Target, a bacterial DUF5666 domain-containing protein: MTNTDKWEKVEMAPTWDFEESSEMIGTFIITEDKVGPNESKMHTFDVEGSIFGVWGNTVLDDRLKQVQPGDKAKIVYVGLEKSEKSGREYKNFEVYRSKKIGKSDES

Starting nanobody: QVQLVETGGGLVQPGGSLRLSCTASGFTLSNYLTTWYRQAPGKQRELVAVITPYRGKTNYTDSVRGRFTISRDNTKNMVYLQMNSLKPEDTAVYYCNVQNSKSWGQGTQVTVSS

Predicted structure:
């Protein structure tokens, strides 16, 4: 047994910054529940070979329900909106689905 | 140096089973999101299955759900893909990968043919 320590770089997947780029196109991989101190959902995507997380909210979670693993999806941040019932602001998103966006070969 | 090695491929008849293994040297697999992808000739590499770091939550594409099972053995630093009820459409080279890795292994060939 060698005495040489093995060091491993530990990296967390970055989250998509919708303030920097309001549109994300990626392949949906998985949703994890109860992530972080607020117990939010984290939606994980493959964006051109890099893994990004997208923090959920009620709107985004609901719209992603029809996106299956392996589907290519587009998420567009539309802006802050105000709930008619609570008056609270929330981030609104549009979600589009395609199974084969990014391939040259269309089925 | 990070290396991923896929093993366990082979030639099987339709309806058969195989278990693929992914081993890693240079890092601990349970710290990363680990995926199986596959690539058939003339097609793009496509997602098959995923297992998340630490908690080990899994997901699958619809074409394999119910037939394939991804799992992880943390004591052996290995990830597996148990493939049951294999179909000719499953014929491909199978790759494991870890999040943010730009390195791919050689893959392991799975051929499902009567």
């Amino acid at each position: 047994m060698t005495n040489t320590d093995k060091w491993e770089k530990v990296e967390m997947a970055p989250t998509w910054d919708f303030e920097e780029s309001s549109e994300m196109i990626g392949t949906f991989i998985i949703t994890e529940d109860k992530v972080g101190p607020n117990e939010s959902k984290m939606h994980t995507f493959d964006v051109e070979g890099s893994i990004f997380g997208v923090w959920g909210n009620t709107v985004l979670d609901d719209r992603l329900k029809q996106v299956q693993p392996g589907d290519k999806a587009k998420i567009v941040y539309v802006g802050l909106e105000k709930s008619e019932k609570s008056g609270r602001e929330y981030k609104n998103f549009e979600v589009y689905r395609s199974k084969k966006i990014g391939k040259s070969d269309e089925s | 140096q990070v290396q991923l090695v896929e093993t366990g491929g082979g030639l099987v008849q339709p309806g058969g089973s195989l278990r693929l293994s992914c081993t890693a040297s240079g890092f601990t697999l349970s710290n990363y999101l680990t995926t199986w992808y596959r690539q058939a000739p003339g097609k793009q590499r496509e997602l098959v299955a995923v297992i998340t770091p630490y908690r080990g939550k899994t997901n699958y594409t619809d074409s394999v759900r119910g037939r394939f099972t991804i799992s992880r053995d943390n004591t052996k630093n290995m990830v597996y893909l148990q493939m049951n009820s294999l179909k000719p459409e499953d014929t491909a080279v199978y790759y494991c990968n870890v999040q943010n890795s730009k390195s791919w292994g050689q893959g392991t060939q799975v051929t499902v043919s009567s």

The site centred on the target strand from Phe28 to Glu32, with Thr44, Asp46 and Ile51 on nearby strands and loops around Glu11, Asp33 and Pro69. Both chains are numbered sequentially, not by an antibody scheme. All structures and outcomes here were predicted by computer, and none was measured.

At the start, the binder's CDR2 residues Val50, Thr52, Lys57 and Asn59 gathered around target Ile30. Thr52 hydrogen-bonded to target Glu32, while Lys57 and Asn59 bonded to the strand's backbone. From the framework, Leu47 lay against target Ile29, Pro69 and Gly70, and Tyr37 bonded to target Asp46. Gln99 in CDR3 rested on target Ile51.

## Trial 1: Y32H and N59T

Modeling suggested that, upon Y32H and N59T, the binder lost affinity for the target. Binder Tyr32 had only grazed target Glu8 and Lys9, and histidine made no lasting contact. Thr59 still touched target Ile30 and Pro69 but lacked asparagine's hydrogen bond to the Ile29 backbone. That bond was a plausible cost, though the swaps were not separated.

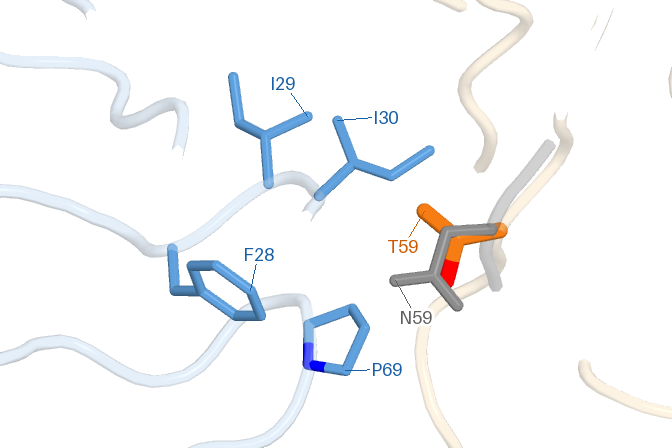
N59T beside target Ile29, Ile30 and Pro69, with the old side chain gray, the new one orange and target residues blue. Only one of the repeated predictions is pictured each time, with dashes for its possible hydrogen bonds; the text goes by what most predictions agree on, which may be fewer bonds.

## Trial 2: L33P

The L33P mutant looked like a big step backward in prediction, with no reliable placement on the target. Leu33 in CDR1 had only brushed target Thr44, so lost contact explained little. Proline restricts the backbone and removes an amide hydrogen, which may have distorted the end of the loop.

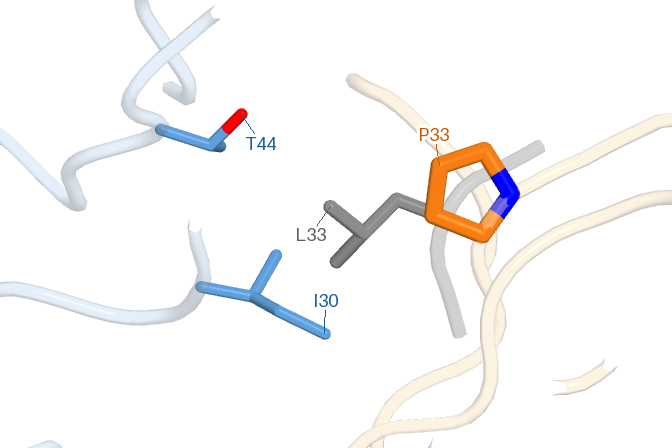
L33P near target Ile30 and Thr44.

## Trial 3: T28Y and N59V

When T28Y and N59V were introduced, the predicted complex was weaker. Binder position 28 stayed clear of the target. Val59 touched target Ile29 and Pro69, but its hydrocarbon side chain could not bond to the backbone. The binder shifted, and both Val59 and Val50 ended up off target Ile30. Suspicion again fell on position 59, without proof.

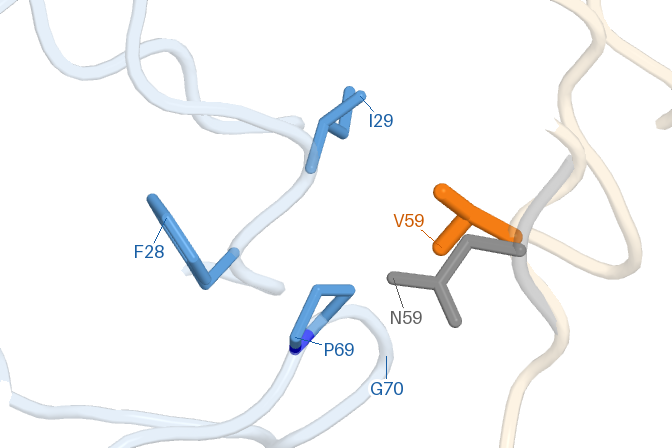
N59V near target Ile29, Pro69 and Gly70, with the old binder laid onto the new pose.

## Trial 4: L33P, V50N, T52N and R55S

With L33P, V50N, T52N and R55S, the binder was modelled to lose much of its affinity and had no convincing pose. Asn50 put a polar group where valine had met target Ile29 and Ile30, and Asn52 replaced a partner of target Glu32. L33P had been similarly damaging alone, however, so little could be learned about the other swaps.

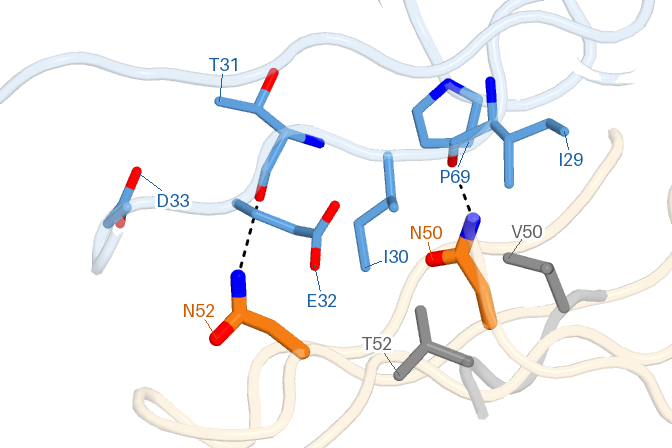
V50N and T52N along target Ile29 to Asp33.

## Trial 5: T28I

Honestly, the T28I mutant looked like a wash in prediction. Thr28 in CDR1 had made no steady contact, and Ile28 gained a hydrogen bond to target Glu8 through its own backbone. That bond did not use the new side chain and brought no clear benefit, so the starting design remained the running best.

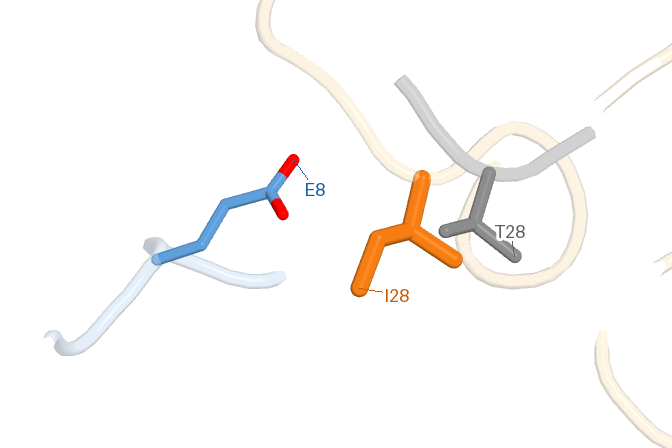
T28I beside target Glu8.

## Trial 6: N31I, Y32Q, T52Y and R55N

When N31I, Y32Q, T52Y and R55N went in together, the predicted complex was far weaker, and its geometry was uncertain. Binder Asn31, Tyr32 and Arg55 had touched the target only lightly. Thr52 had fitted against target Ile30 and Glu32, where a tyrosine ring might have been too large, but no variant tested that swap alone.

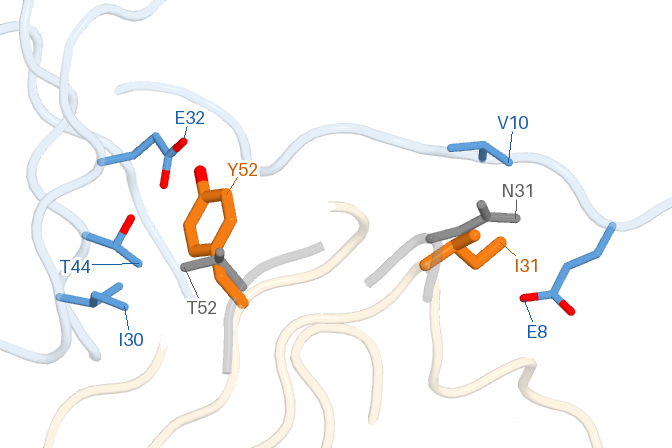
T52Y and N31I near target Glu8, Ile30 and Glu32.

## Trial 7: N31Q, Y32R, T52Y and R55Y

Modeling suggested that, upon N31Q, Y32R, T52Y and R55Y, the binder's affinity fell sharply, again without a dependable pose. The shared T52Y fitted the idea of crowding beside target Ile30 and Glu32. Yet both trials also removed binder Asn31, Tyr32 and Arg55, any of which could have mattered.

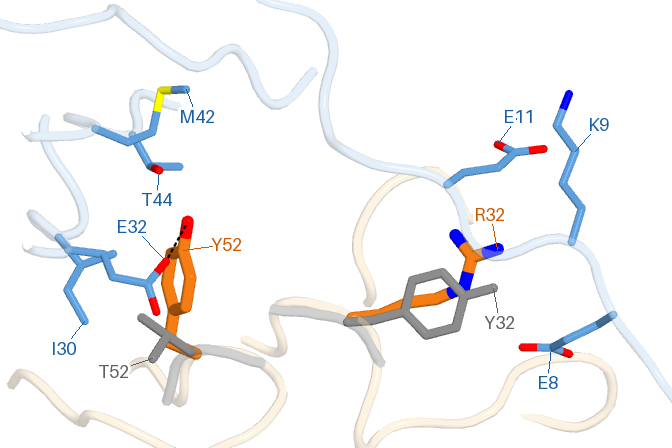
T52Y and Y32R near target Glu8, Glu11, Ile30 and Glu32.

## Trial 8: T28H and V50M

The T28H and V50M mutant looked like a large predicted setback, and it could not be docked with confidence. Binder position 28 had lain outside the interface and tolerated isoleucine, making V50M the likelier cause. Methionine is hydrophobic but longer than valine, and may not have fitted against target Ile29 and Ile30.

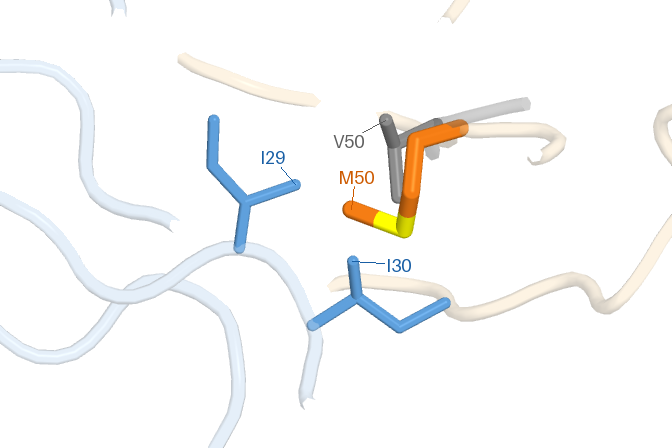
V50M against target Ile29 and Ile30.

## Trial 9: V50K

When V50K was introduced, the modelled complex was much weaker, with no trustworthy arrangement. This single swap put a long, charged side chain where binder Val50 had covered target Ile29 and Ile30. Together with the asparagine and methionine variants, it suggested that this spot needed something both compact and nonpolar.

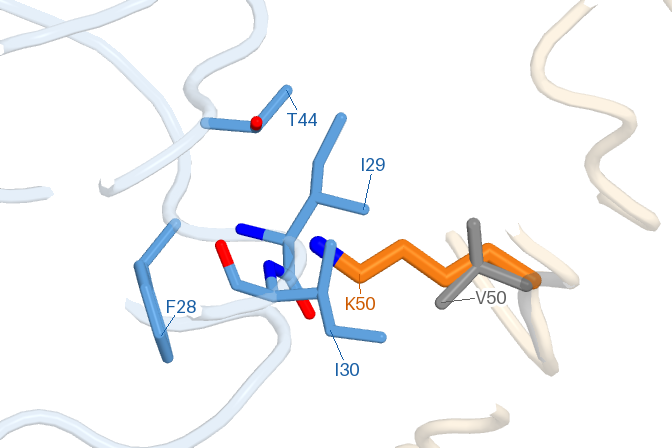
V50K near target Ile29, Ile30 and Thr44, with the variant laid onto the earlier design's pose.

## Trial 10: Q99F

Modeling suggested that Q99F cost the binder affinity. Phenylalanine kept glutamine's contact with target Ile51 and also reached Glu11, Met12 and Ala13, while binder Leu47 lost touch with target Gly70. The ring may have disturbed the seating elsewhere, but the contacts gave no firm explanation.

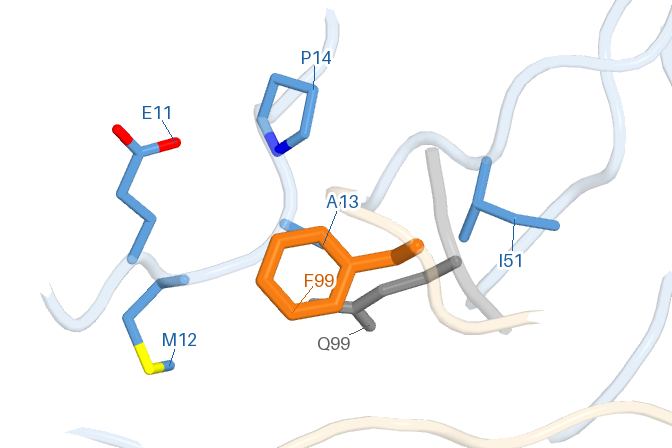
Q99F among target Glu11 to Pro14 and Ile51.

## Trial 11: G26S

The G26S mutant looked like an improvement in prediction and became the running best. Neither glycine nor serine at this CDR1 position held a contact with the target, so direct contacts did not explain the gain. Serine allows fewer backbone shapes and may have steadied the loop.

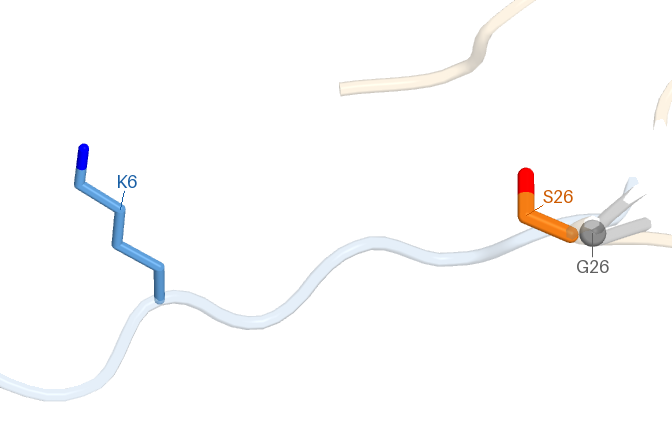
G26S with target Lys6.

## Trial 12: N59I

When N59I was added to the Ser26 design, the predicted complex was far weaker and no longer well defined. Binder Asn59 had bonded to the target Ile29 backbone while touching Ile30 and Pro69. Threonine, valine and isoleucine all lack its amide and branch close to the backbone. Either feature could have hurt, and this swap showed that the position mattered by itself.

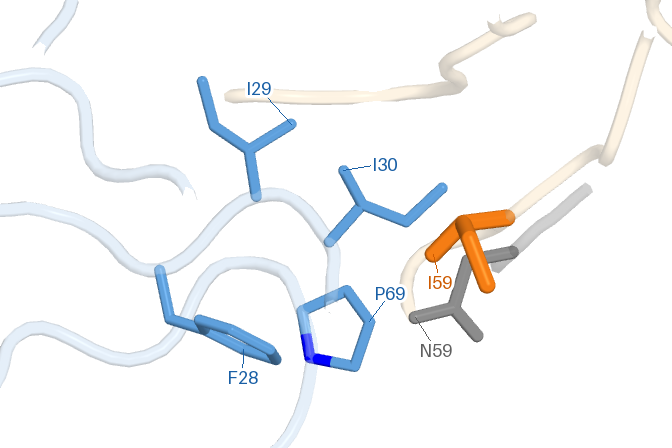
N59I beside target Ile29, Ile30 and Pro69.

## Trial 13: Y54F

Modeling suggested that, upon Y54F, the binder retained its affinity. Neither ring at this CDR2 position engaged the target steadily, so the hydroxyl seemed dispensable. Binder Lys57 picked up contact with target Glu32, and binder Lys102 bonded to target Ser50, to no net effect. The swap was not kept.

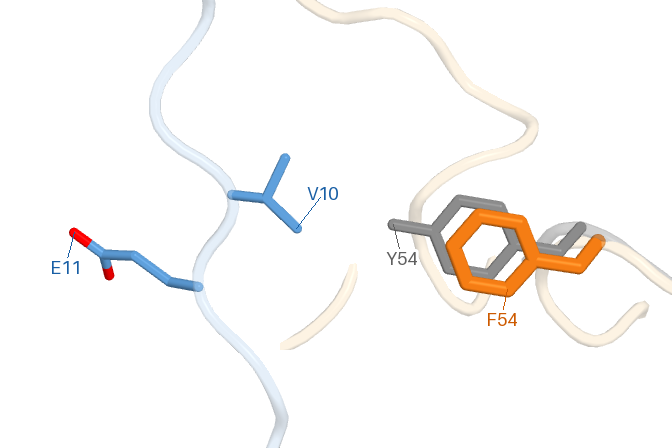
Y54F near target Val10 and Glu11.

## Trial 14: Y54F and Q99D

Honestly, the Y54F and Q99D mutant looked like a step backward in prediction. In the running best, binder Gln99 had bonded to the target Glu11 backbone and touched Ala13. The shorter aspartate did neither and lay on target Ile51, which binder Asn100 no longer touched. Since Y54F alone had been neutral, Q99D was the likely cost in this setting.

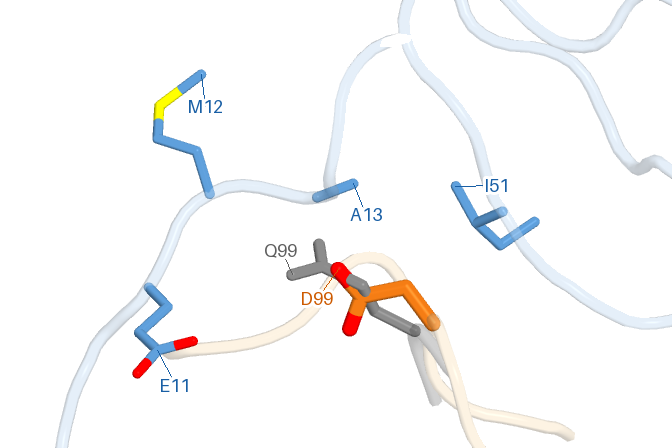
Q99D near target Glu11, Ala13 and Ile51.

## Trial 15: L29R, T52S, P53N and Y54F

When L29R, T52S, P53N and Y54F were introduced, the predicted complex was tighter, and all four joined Ser26 in the running best. The pose shifted. Binder Ser52 hydrogen-bonded to target Glu32, which Thr52 had merely rested against in the Ser26 design. Binder Phe54 and the unchanged Tyr32 both settled on target Met12 and Glu32, with Tyr32 also bonding to the glutamate.

Binder Arg29 only skimmed target Glu8 and Glu11, Asn53 made no steady contact, and Asn100 let go of target Ile51. A smaller residue at 52 and the removal of Pro53 may have let CDR2 reseat, but no single swap could be credited.

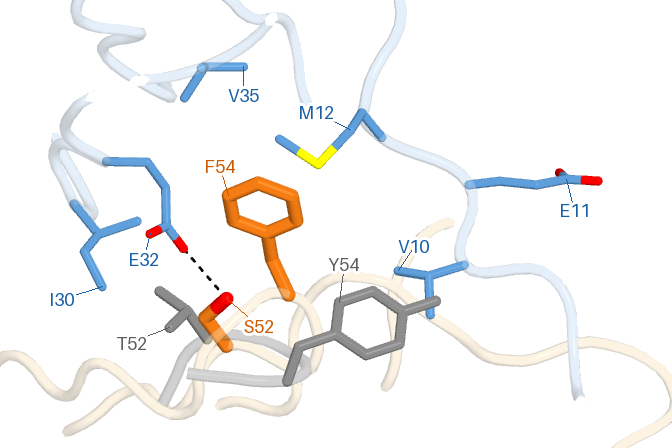
T52S and Y54F around target Met12, Ile30 and Glu32.

## Trial 16: S26G and Q99D

Modeling suggested that, upon S26G and Q99D, the binder gained affinity, and this became the running best. Binder position 26, glycine once more, remained out of contact, and Asp99 lay on target Ile51 as Gln99 had. Binder Asn31 gained a bond to target Glu8, Leu33 met target Thr44, and Asn100 replaced Tyr37 as the partner of target Asp46.

Unlike in trial 14, Gln99 had no bond to target Glu11 to lose, which may explain why aspartate now fitted. The two swaps' contributions could not be separated.

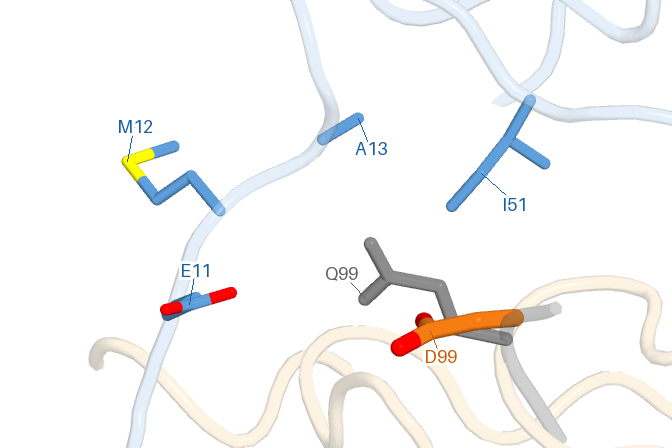
Q99D with target Ile51 and Glu11 to Ala13.

## Trial 17: Y32F

The Y32F mutant looked like a large step backward in prediction. Without its hydroxyl, the binder's ring could not hydrogen-bond to target Glu32, and it lay instead against Glu11 through Pro14 and Ile51. Binder Asn100 lost its hold on target Asp46 and Ile51. The hydroxyl had apparently positioned the ring, and broader packing did not compensate.

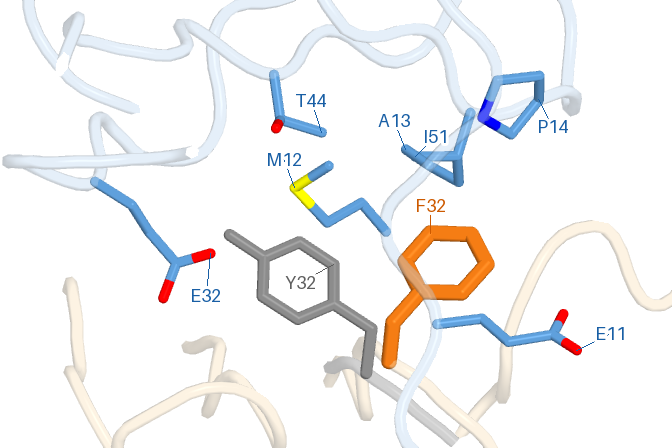
Y32F among target Met12, Pro14, Glu32 and Ile51.

## Trial 18: R55F

When R55F was introduced, the predicted complex was far weaker. Binder Arg55 had been hydrogen-bonding to the backbone of target Asp33 and Lys34. Phenylalanine has no side-chain donor and only brushed target Glu32 and Val35. Binder Phe54 also came off target Glu32, and Leu33 off target Ile30 and Thr44, suggesting that arginine had helped seat its neighbours.

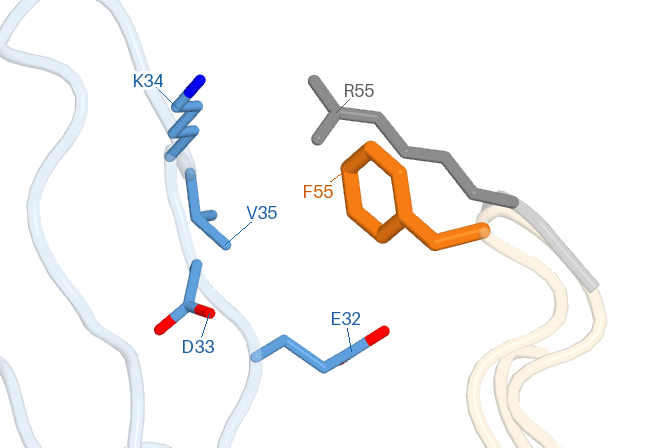
R55F beside target Glu32 to Val35.

## Trial 19: S30P, R55K, K57S and T58Y

Modeling suggested that, upon S30P, R55K, K57S and T58Y, the binder lost a great deal of affinity. Binder Lys55 kept the positive charge but not arginine's backbone bonds. Binder Ser57 touched target Glu32 but gave up lysine's packing on Ile30, bond to the Thr31 backbone and salt bridge with Asp33. Binder Pro30 met target Glu8 while Asn31 lost its bond there, and position 58 stayed marginal. The losses at 55 and 57 were the likeliest causes, though neither swap was isolated.

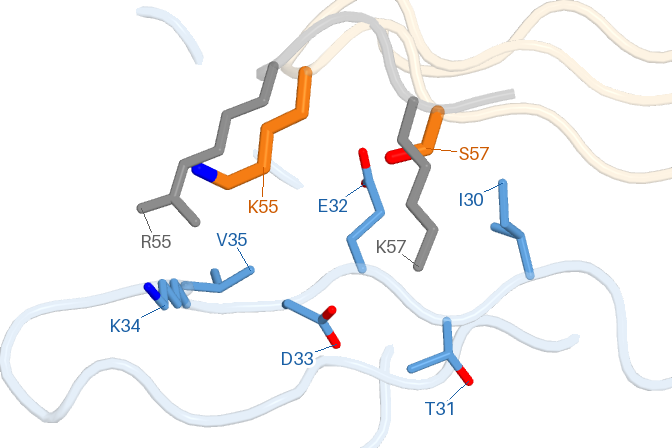
K57S and R55K along target Ile30 to Val35.

## The resulting design

The best design came from trial 16 and carried L29R, T52S, P53N, Y54F and Q99D. It was predicted to bind far better than the start, with a confidently modelled interface.

Final sequence: QVQLVETGGGLVQPGGSLRLSCTASGFTRSNYLTTWYRQAPGKQRELVAVISNFRGKTNYTDSVRGRFTISRDNTKNMVYLQMNSLKPEDTAVYYCNVDNSKSWGQGTQVTVSS

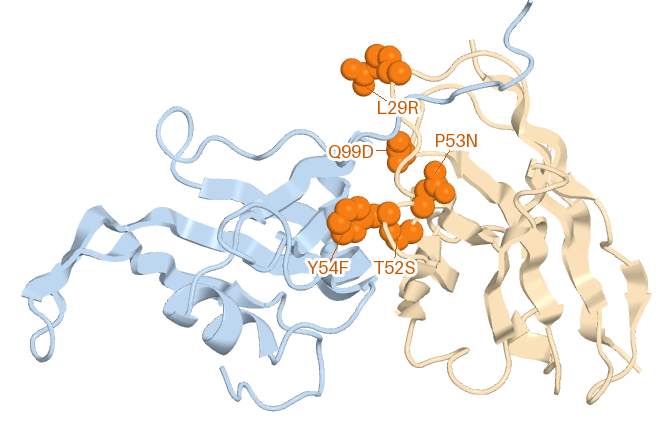
The final complex, with the target pale blue, the binder pale orange and side chains that differ from the start as orange spheres.

The predictions favored a compact nonpolar residue, valine at binder position 50, over target Ile29 and Ile30, flanked by the binder's Leu33 and Leu47. Along that target strand and the following loop, they favored hydrogen-bonding side chains that reached the backbone: binder Asn59 to Ile29, Lys57 to Thr31, and Arg55 to Asp33 and Lys34. Lys57 also paired with the charge of target Asp33.

Target Glu32 was best served by hydroxyls from binder Tyr32 and Ser52, with the rings of Tyr32 and Phe54 against it and target Met12. At the edges, binder Asn31 and Asn100 bonded to target Glu8 and Asp46, while aspartate at binder position 99 was favored only after the pose had shifted.

On the binder, the predictions argued against proline at 33, long or polar residues at 50, branched replacements for Asn59 and, less certainly, bulk at 52. Above all, they favored keeping the hydrogen bonds of Tyr32, Arg55 and Asn59 over trading them for more hydrophobic surface.